# Side-chain swaps in a nanobody against a GNAT family N-acetyltransferase

A strand edge beside a helix poses a mixed chemical problem: a binder has to satisfy exposed backbone groups while accommodating greasy and polar side chains close together. The target presenting this site was a GNAT family N-acetyltransferase from Cyanophyceae, possibly a single domain of it, and the binder was a 113-residue nanobody. All structures and binding verdicts here came from computation, not from experiment.

Target sequence: MEETIRIRAINRQDWDRVLKGFEAQNMQQVLEVVRSDGQKAGTICESQDGKCYVNGHPETDYASLQAAATALMKGEAES

Starting nanobody: QVQLQESGGGLVQPGGSLRLSCAASGTISNTNLTGWYRQAPGKERELVASILGNGIVAYAESVEGRFTISRDNVKNTLYLQMNSLKPEDTAMYYCRDSKTQSWGQGTQVTVSS

Computed backbone of the complex, before any changes:
Amino acid sequence: MEETIRIRAINRQDWDRVLKGFEAQNMQQVLEVVRSDGQKAGTICESQDGKCYVNGHPETDYASLQAAATALMKGEAES
Amino acid sequence: QVQLQESGGGLVQPGGSLRLSCAASGTISNTNLTGWYRQAPGKERELVASILGNGIVAYAESVEGRFTISRDNVKNTLYLQMNSLKPEDTAMYYCRDSKTQSWGQGTQVTVSS
Repeated sequence: MEETIRIRAINRQDWDRVLKGFEAQNMQQVLEVVRSDGQKAGTICESQDGKCYVNGHPETDYASLQAAATALMKGEAES
Repeated sequence: QVQLQESGGGLVQPGGSLRLSCAASGTISNTNLTGWYRQAPGKERELVASILGNGIVAYAESVEGRFTISRDNVKNTLYLQMNSLKPEDTAMYYCRDSKTQSWGQGTQVTVSS
């Protein structure tokens, strides 16, 4: 039983509107995570120093976008 | 420590297929050999495919439906099946163990007519 998600880059011009708790100038990547049914699961981002986050949660950093995506897909239940 | 070695790259025509392998050695946890990245000349490295755990896999939108990530836990090997290859897929492909942040040396994939 396998769920495939899609990762989609968000255009730089939209970052100020999308990011919550982060400054766009401090980010180098902002990605939308989309579930197989087309619903947006959330947004993840990577700062210029290479730390990764779930959008809206600057208090918890991850070592990779993969780790942030994993937390997003299950992390609302963890918090 | 984890040591990673990619293989399976090569030169193929558009529409062709390749299967990449990433062998890991050393101590492995259940989710740590988990992703493929690629980097084309003059571009930043991008995530291509990843196994997130809990039965969830992720793909970059540009490769979804064409690439398939899988893992053989007996051989401790991560695979990337690449079908319907396009010139835009030309890049050095790396596997990554996200727990140790280890990279392999990469395997070159070149798609040209």

Residues are numbered sequentially along each chain, not by an antibody scheme. In the starting model, the binder's CDR2 paired with the target's first strand through backbone hydrogen bonds to E3, I5 and I7. Binder T34 and S50 hydrogen-bonded to Q66 on the target helix, and binder E64 formed a salt bridge with target R6. Each mutant carried swaps in the binder and was compared with the incumbent, the best design up to that point.

## R96T

R96T, in CDR3, outperformed the starting design in silico and became the incumbent. The arginine had only grazed target A63 and S64, and the threonine grazed Q66 instead. Elsewhere, binder R45 gained a salt bridge to target E46 and binder L52 settled against Q66, while binder T34 lost its hydrogen bond to Q66 and V57 drew away from target E2 and T4. Removing a long, charged, little-used side chain may have let the binder seat better.

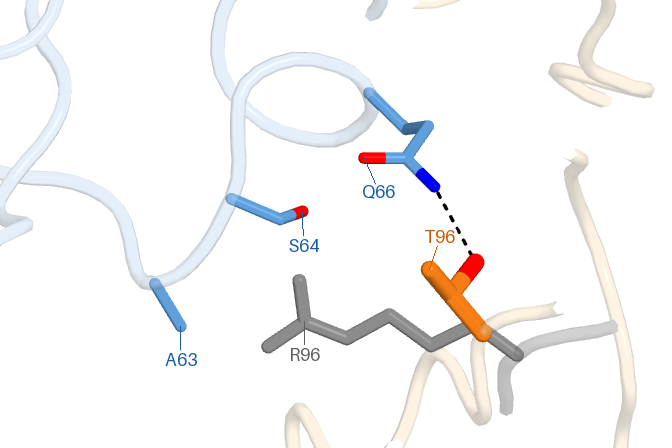
R96T near target A63, S64 and Q66, with the old side chain gray, the new one orange and target residues blue. Each close-up shows one of several predicted models, with close polar atoms joined by dashes; some don't hold up in repeat predictions, and the text doesn't count them.

## G55Y

The G55Y mutant was far less likely to bind, by the model, and was discarded. The CDR2 glycine had shared a backbone hydrogen bond with target E3, but with tyrosine the binder could not be placed reliably. A bulky ring may not have fitted where the strand pairing began.

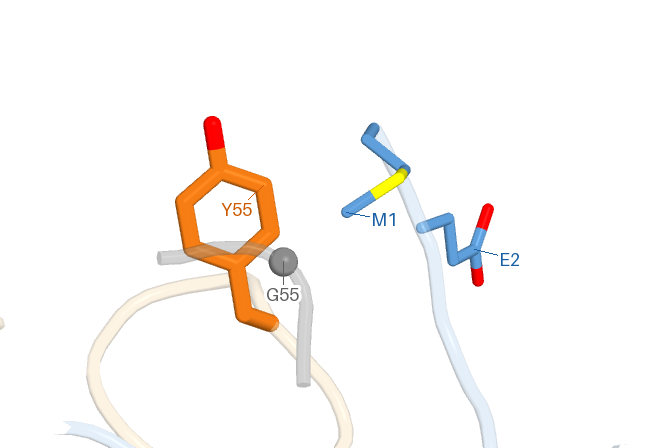
G55Y laid onto the earlier design's pose, beside target M1 and E2.

## S50R and V57L

Together, the CDR2 swaps S50R and V57L underperformed badly in silico. S50 had lain lightly against target Q66, and V57 had paired with the backbone of target E3 and I5. The mutant had no trustworthy binding geometry. Crowding of the helix by arginine was plausible, although neither swap was isolated.

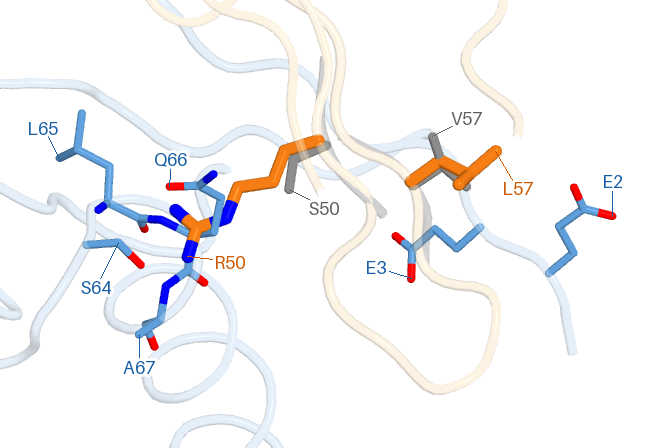
S50R and V57L laid onto the earlier design's pose, with target E2, E3, L65 and Q66.

## S50I

S50I left the binder less likely to bind, by the model. Isoleucine rested against target I7 and Q66, where serine had only brushed Q66, and binder V57 regained target E2 and T4. However, binder L52 lost Q66 and binder E61 lost a salt bridge to target R8. The branched side chain seemed to gain contact at other residues' expense.

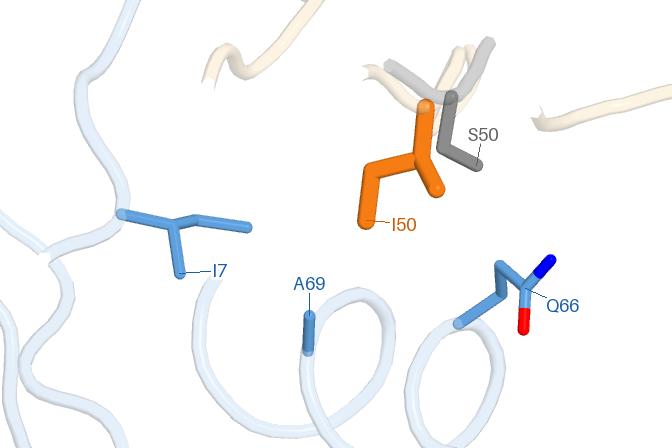
S50I among target I7, Q66 and A69.

## V57L, A58S and Y59F

The CDR2 triple mutant V57L, A58S, Y59F underperformed the incumbent in silico. L57 kept its backbone pairing and added contact with target E2 and T4. S58 retained target I5 but lost I7, and F59 kept its backbone bonds but lost T4. Binder T34 and G53 gained hydrogen bonds to the target helix, while binder G55 lost its bond to E3. A polar serine may have suited the isoleucines poorly, but the blame could not be divided.

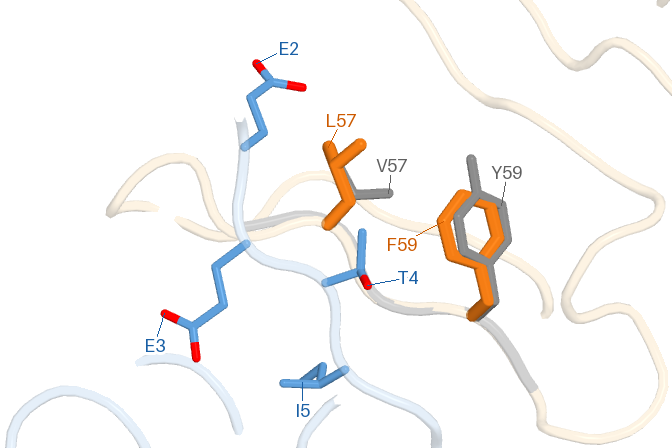
V57L and Y59F along target E2, E3, T4 and I5.

## L52R

With L52R, in CDR2, the binder was much less likely to bind, by the model. Leucine had nestled against target I5, Q66 and A69, whereas the arginine mutant yielded no dependable pose. This largely nonpolar spot probably offered neither room nor a partner for a guanidinium group.

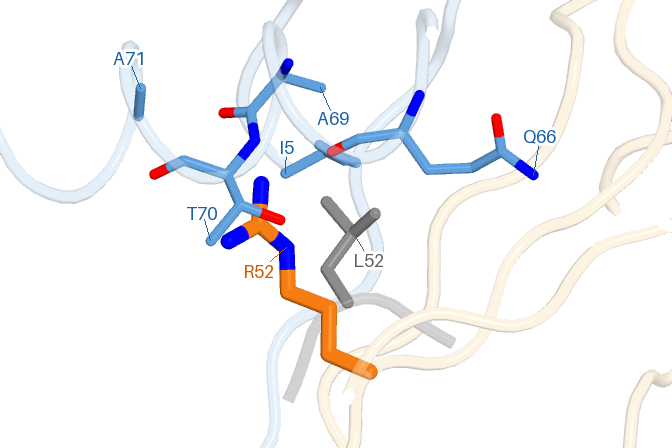
L52R laid onto the earlier design's pose, near target I5, Q66, A69 and T70.

## A58L

A58L outperformed the incumbent in silico and was carried forward alongside R96T. This CDR2 position touched target I5 and I7 both before and after, and binder V57 picked up contact with target E2. Leucine presumably covered the same hydrophobic patch more fully than alanine's methyl group could.

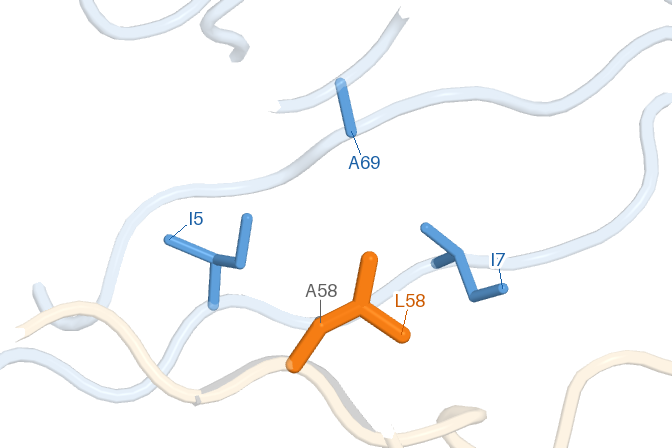
A58L facing target I5, I7 and A69.

## G35Y and S98D

Pairing G35Y in CDR1 with S98D in CDR3 gave a mutant that was less likely to bind, by the model. Y35 pressed against target Q66, which glycine had hardly reached, and D98 turned a glancing contact into a hydrogen bond with target S64. In exchange, binder Y37 lost its hydrogen bond and packing with Q66, and binder L47 lost target L65. Those framework contacts may have been worth more than their replacements.

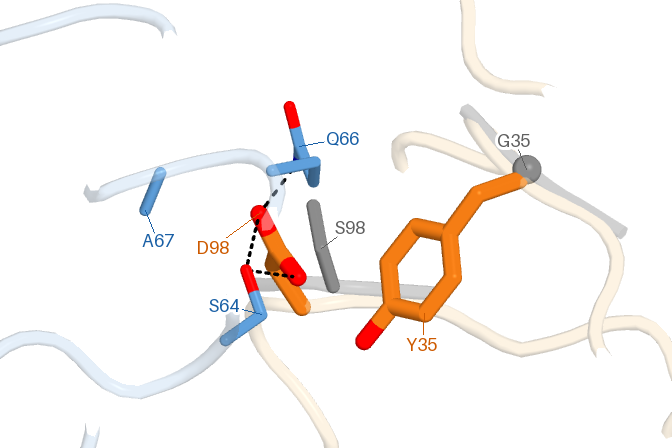
G35Y and S98D beside target S64, Q66 and A67.

## S50Q, L52V and G55Y

S50Q, L52V and G55Y, all in CDR2, underperformed by a wide margin in silico. The original residues had brushed target Q66, lain against Q66 and A69, and hydrogen-bonded to E3, respectively. No convincing complex emerged for the mutant. G55Y alone had already had that effect, so little was learned about the other swaps.

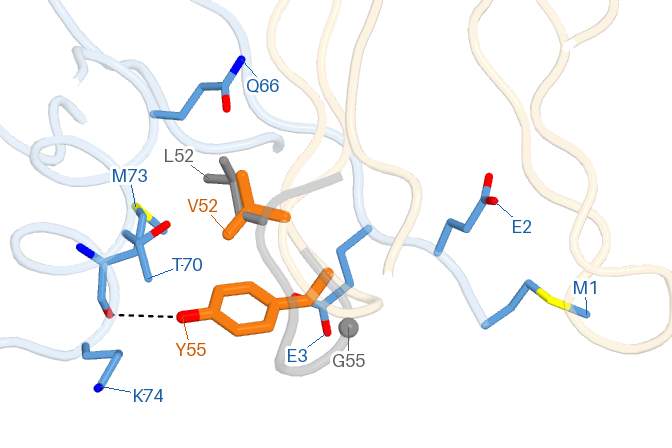
L52V and G55Y with target M1, E2, E3, Q66 and T70.

## G35I

G35I on its own underperformed in silico. Like tyrosine before it, isoleucine made firmer contact with target Q66 than glycine had, and again binder Y37 lost its hydrogen bond and packing there. The repetition suggested that glycine left the space Y37 and Q66 needed to meet.

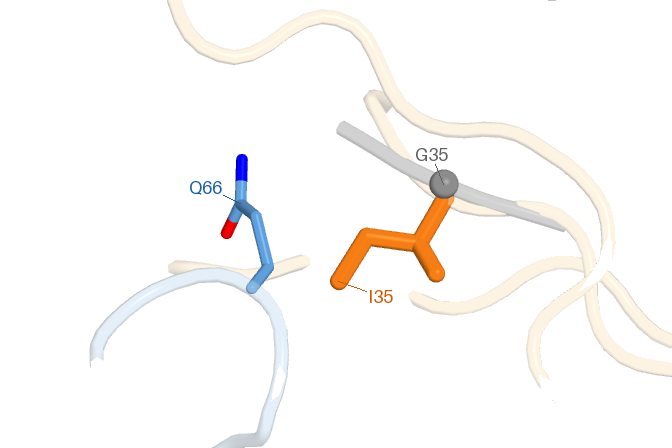
G35I next to target Q66.

## T34N and G55S

The mutant carrying T34N in CDR1 and G55S in CDR2 was more likely to bind, by the model, and took over as incumbent. N34 only skimmed target Q66, as threonine had. S55 kept the backbone bond to target E3, added a hydrogen bond to the M1 backbone and leaned on E2. A small hydroxyl side chain apparently fitted where tyrosine had not, though serine's share of the gain was not isolated.

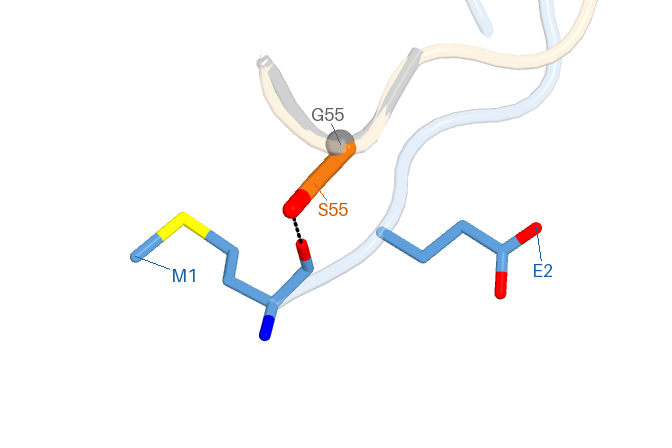
G55S beside target M1 and E2.

## S55G, I56L and V57W

In silico, the CDR2 combination S55G, I56L and V57W outperformed the incumbent and replaced it. Restoring glycine gave up the contacts with target M1 and E2 but kept the bond to E3. L56 held target M73 and released I5, and binder L52 lost target A69. W57 preserved the strand pairing, hydrogen-bonded to target E2 and lay against T4. An indole offers both a broad face and a hydrogen-bond donor, which may have offset the losses, but the swaps were tested only together.

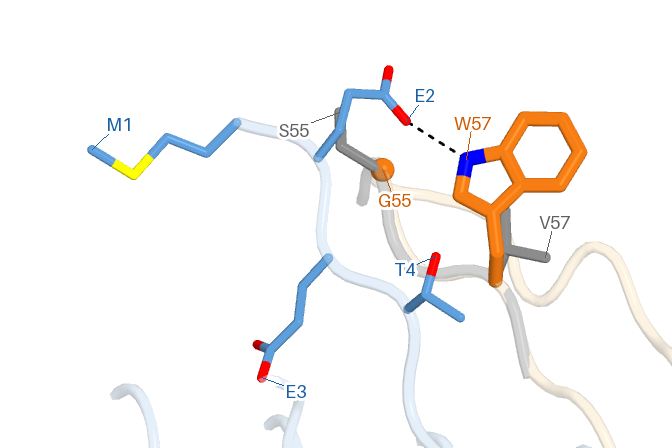
S55G and V57W along target M1, E2, E3 and T4.

## N54Y

N54Y, in CDR2, performed about level with the incumbent in silico and was not kept. Asparagine had made only faint contact with target M1 and K74, while tyrosine lay against T70 and K74. Binder R45 lost its salt bridge to target E46, so gain and loss may have cancelled.

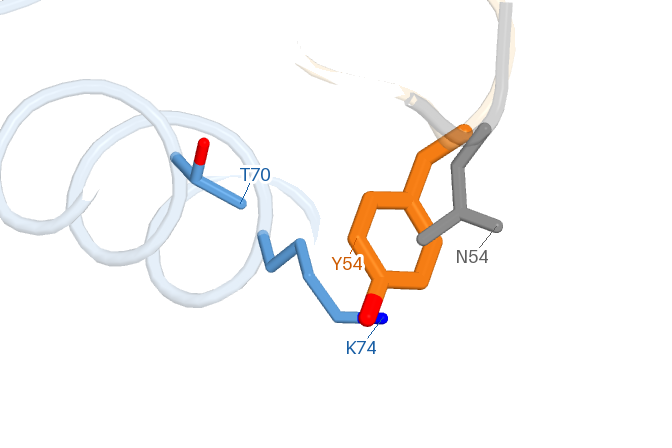
N54Y against target T70 and K74.

## L52V, N54L and W57N

Binding was far less likely, by the model, after the CDR2 swaps L52V, N54L and W57N. V52 exchanged leucine's contact with target Q66 for a backbone hydrogen bond to T70, and L54 rested on target K74. N57 kept the strand pairing and a hydrogen bond to target E2 but no longer covered T4. Reduced packing at 52 and 57 may have contributed, although the contacts hardly explained so large a drop.

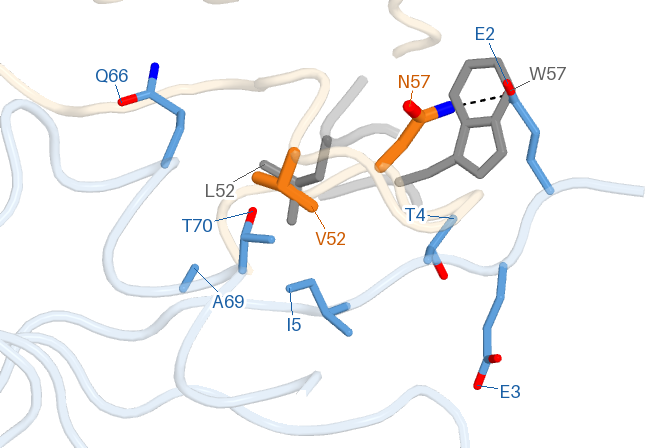
L52V and W57N with target E2, T4, Q66 and T70.

## L58F

L58F underperformed severely in silico. Phenylalanine retained target I5 and I7 and also reached A69. Yet binder R45 lost its backbone hydrogen bond to target Q29, binder L47 lost target L65, and binder W57 lost its hydrogen bond to target E2. The rigid ring probably overfilled a space that suited leucine, shifting the rest of the interface.

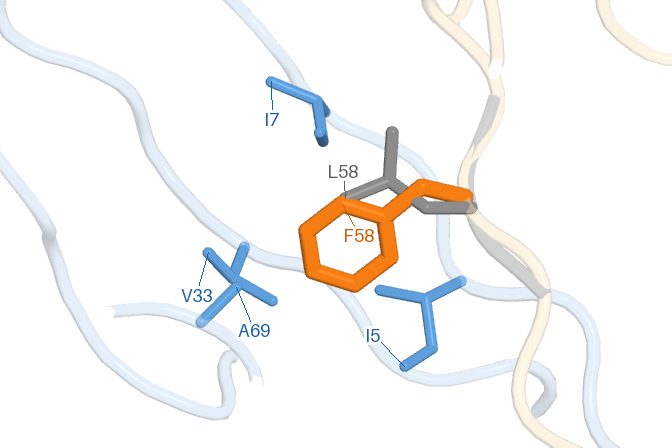
L58F among target I5, I7, V33 and A69.

## T31I and W57V

T31I in CDR1 with W57V in CDR2 was less likely to bind than the incumbent, by the model. Position 31 made no consistent contact with the target in either form. V57 kept the backbone pairing and touched target E2, but lacked tryptophan's hydrogen bond to E2 and its contact with T4. That made W57V the likelier cause, though an indirect effect of T31I was not excluded.

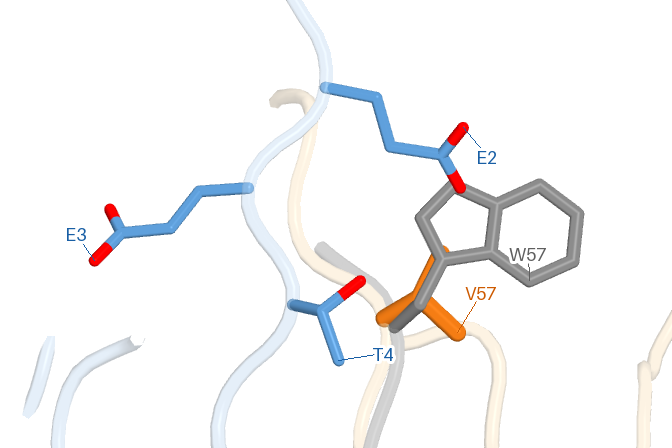
W57V along target E2, E3 and T4.

## The resulting design and what the target favors

The best design overall came from the S55G, I56L and V57W mutant, and differed from the start by T34N, I56L, V57W, A58L and R96T. It outperformed the starting nanobody by a wide margin in silico, with a confidently predicted interface.

Its sequence: QVQLQESGGGLVQPGGSLRLSCAASGTISNTNLNGWYRQAPGKERELVASILGNGLWLYAESVEGRFTISRDNVKNTLYLQMNSLKPEDTAMYYCTDSKTQSWGQGTQVTVSS

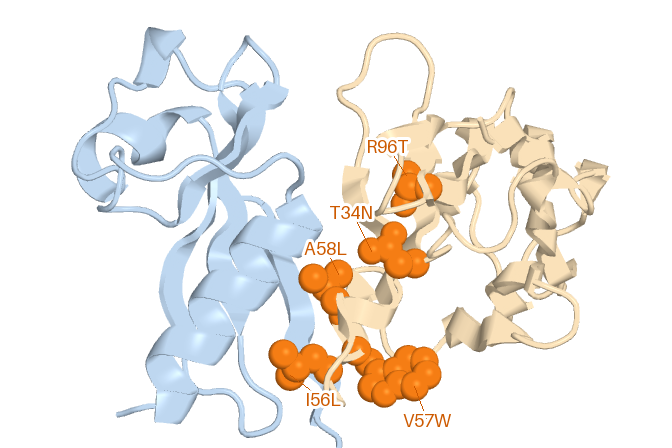
The whole final complex, with the target pale blue, the binder pale orange and side chains that differ from the start as orange spheres.

The predictions favored a binder that extended the target's sheet, with the backbones of binder G55, W57 and Y59 pairing with target E3, I5 and I7. Along that strand they favored glycine or serine at 55, leucine at 58 over target I5 and I7, and, less certainly, tryptophan at 57 to engage target E2 and T4. Binder L56 covered target M73. Charged partners framed this core, with binder E61 bridging to target R6 and R8, and binder R45 to target E46.

On the helix, target Q66 was the hub. It hydrogen-bonded to binder Y37 and the short, polar T96, and was flanked by binder L52 and L47, the latter also touching target I7 and L65. The predictions favored keeping binder G35 and S50 small. They disfavored arginine at 52 or 96, tyrosine at 55, phenylalanine at 58, and added bulk that won a local contact while displacing established ones.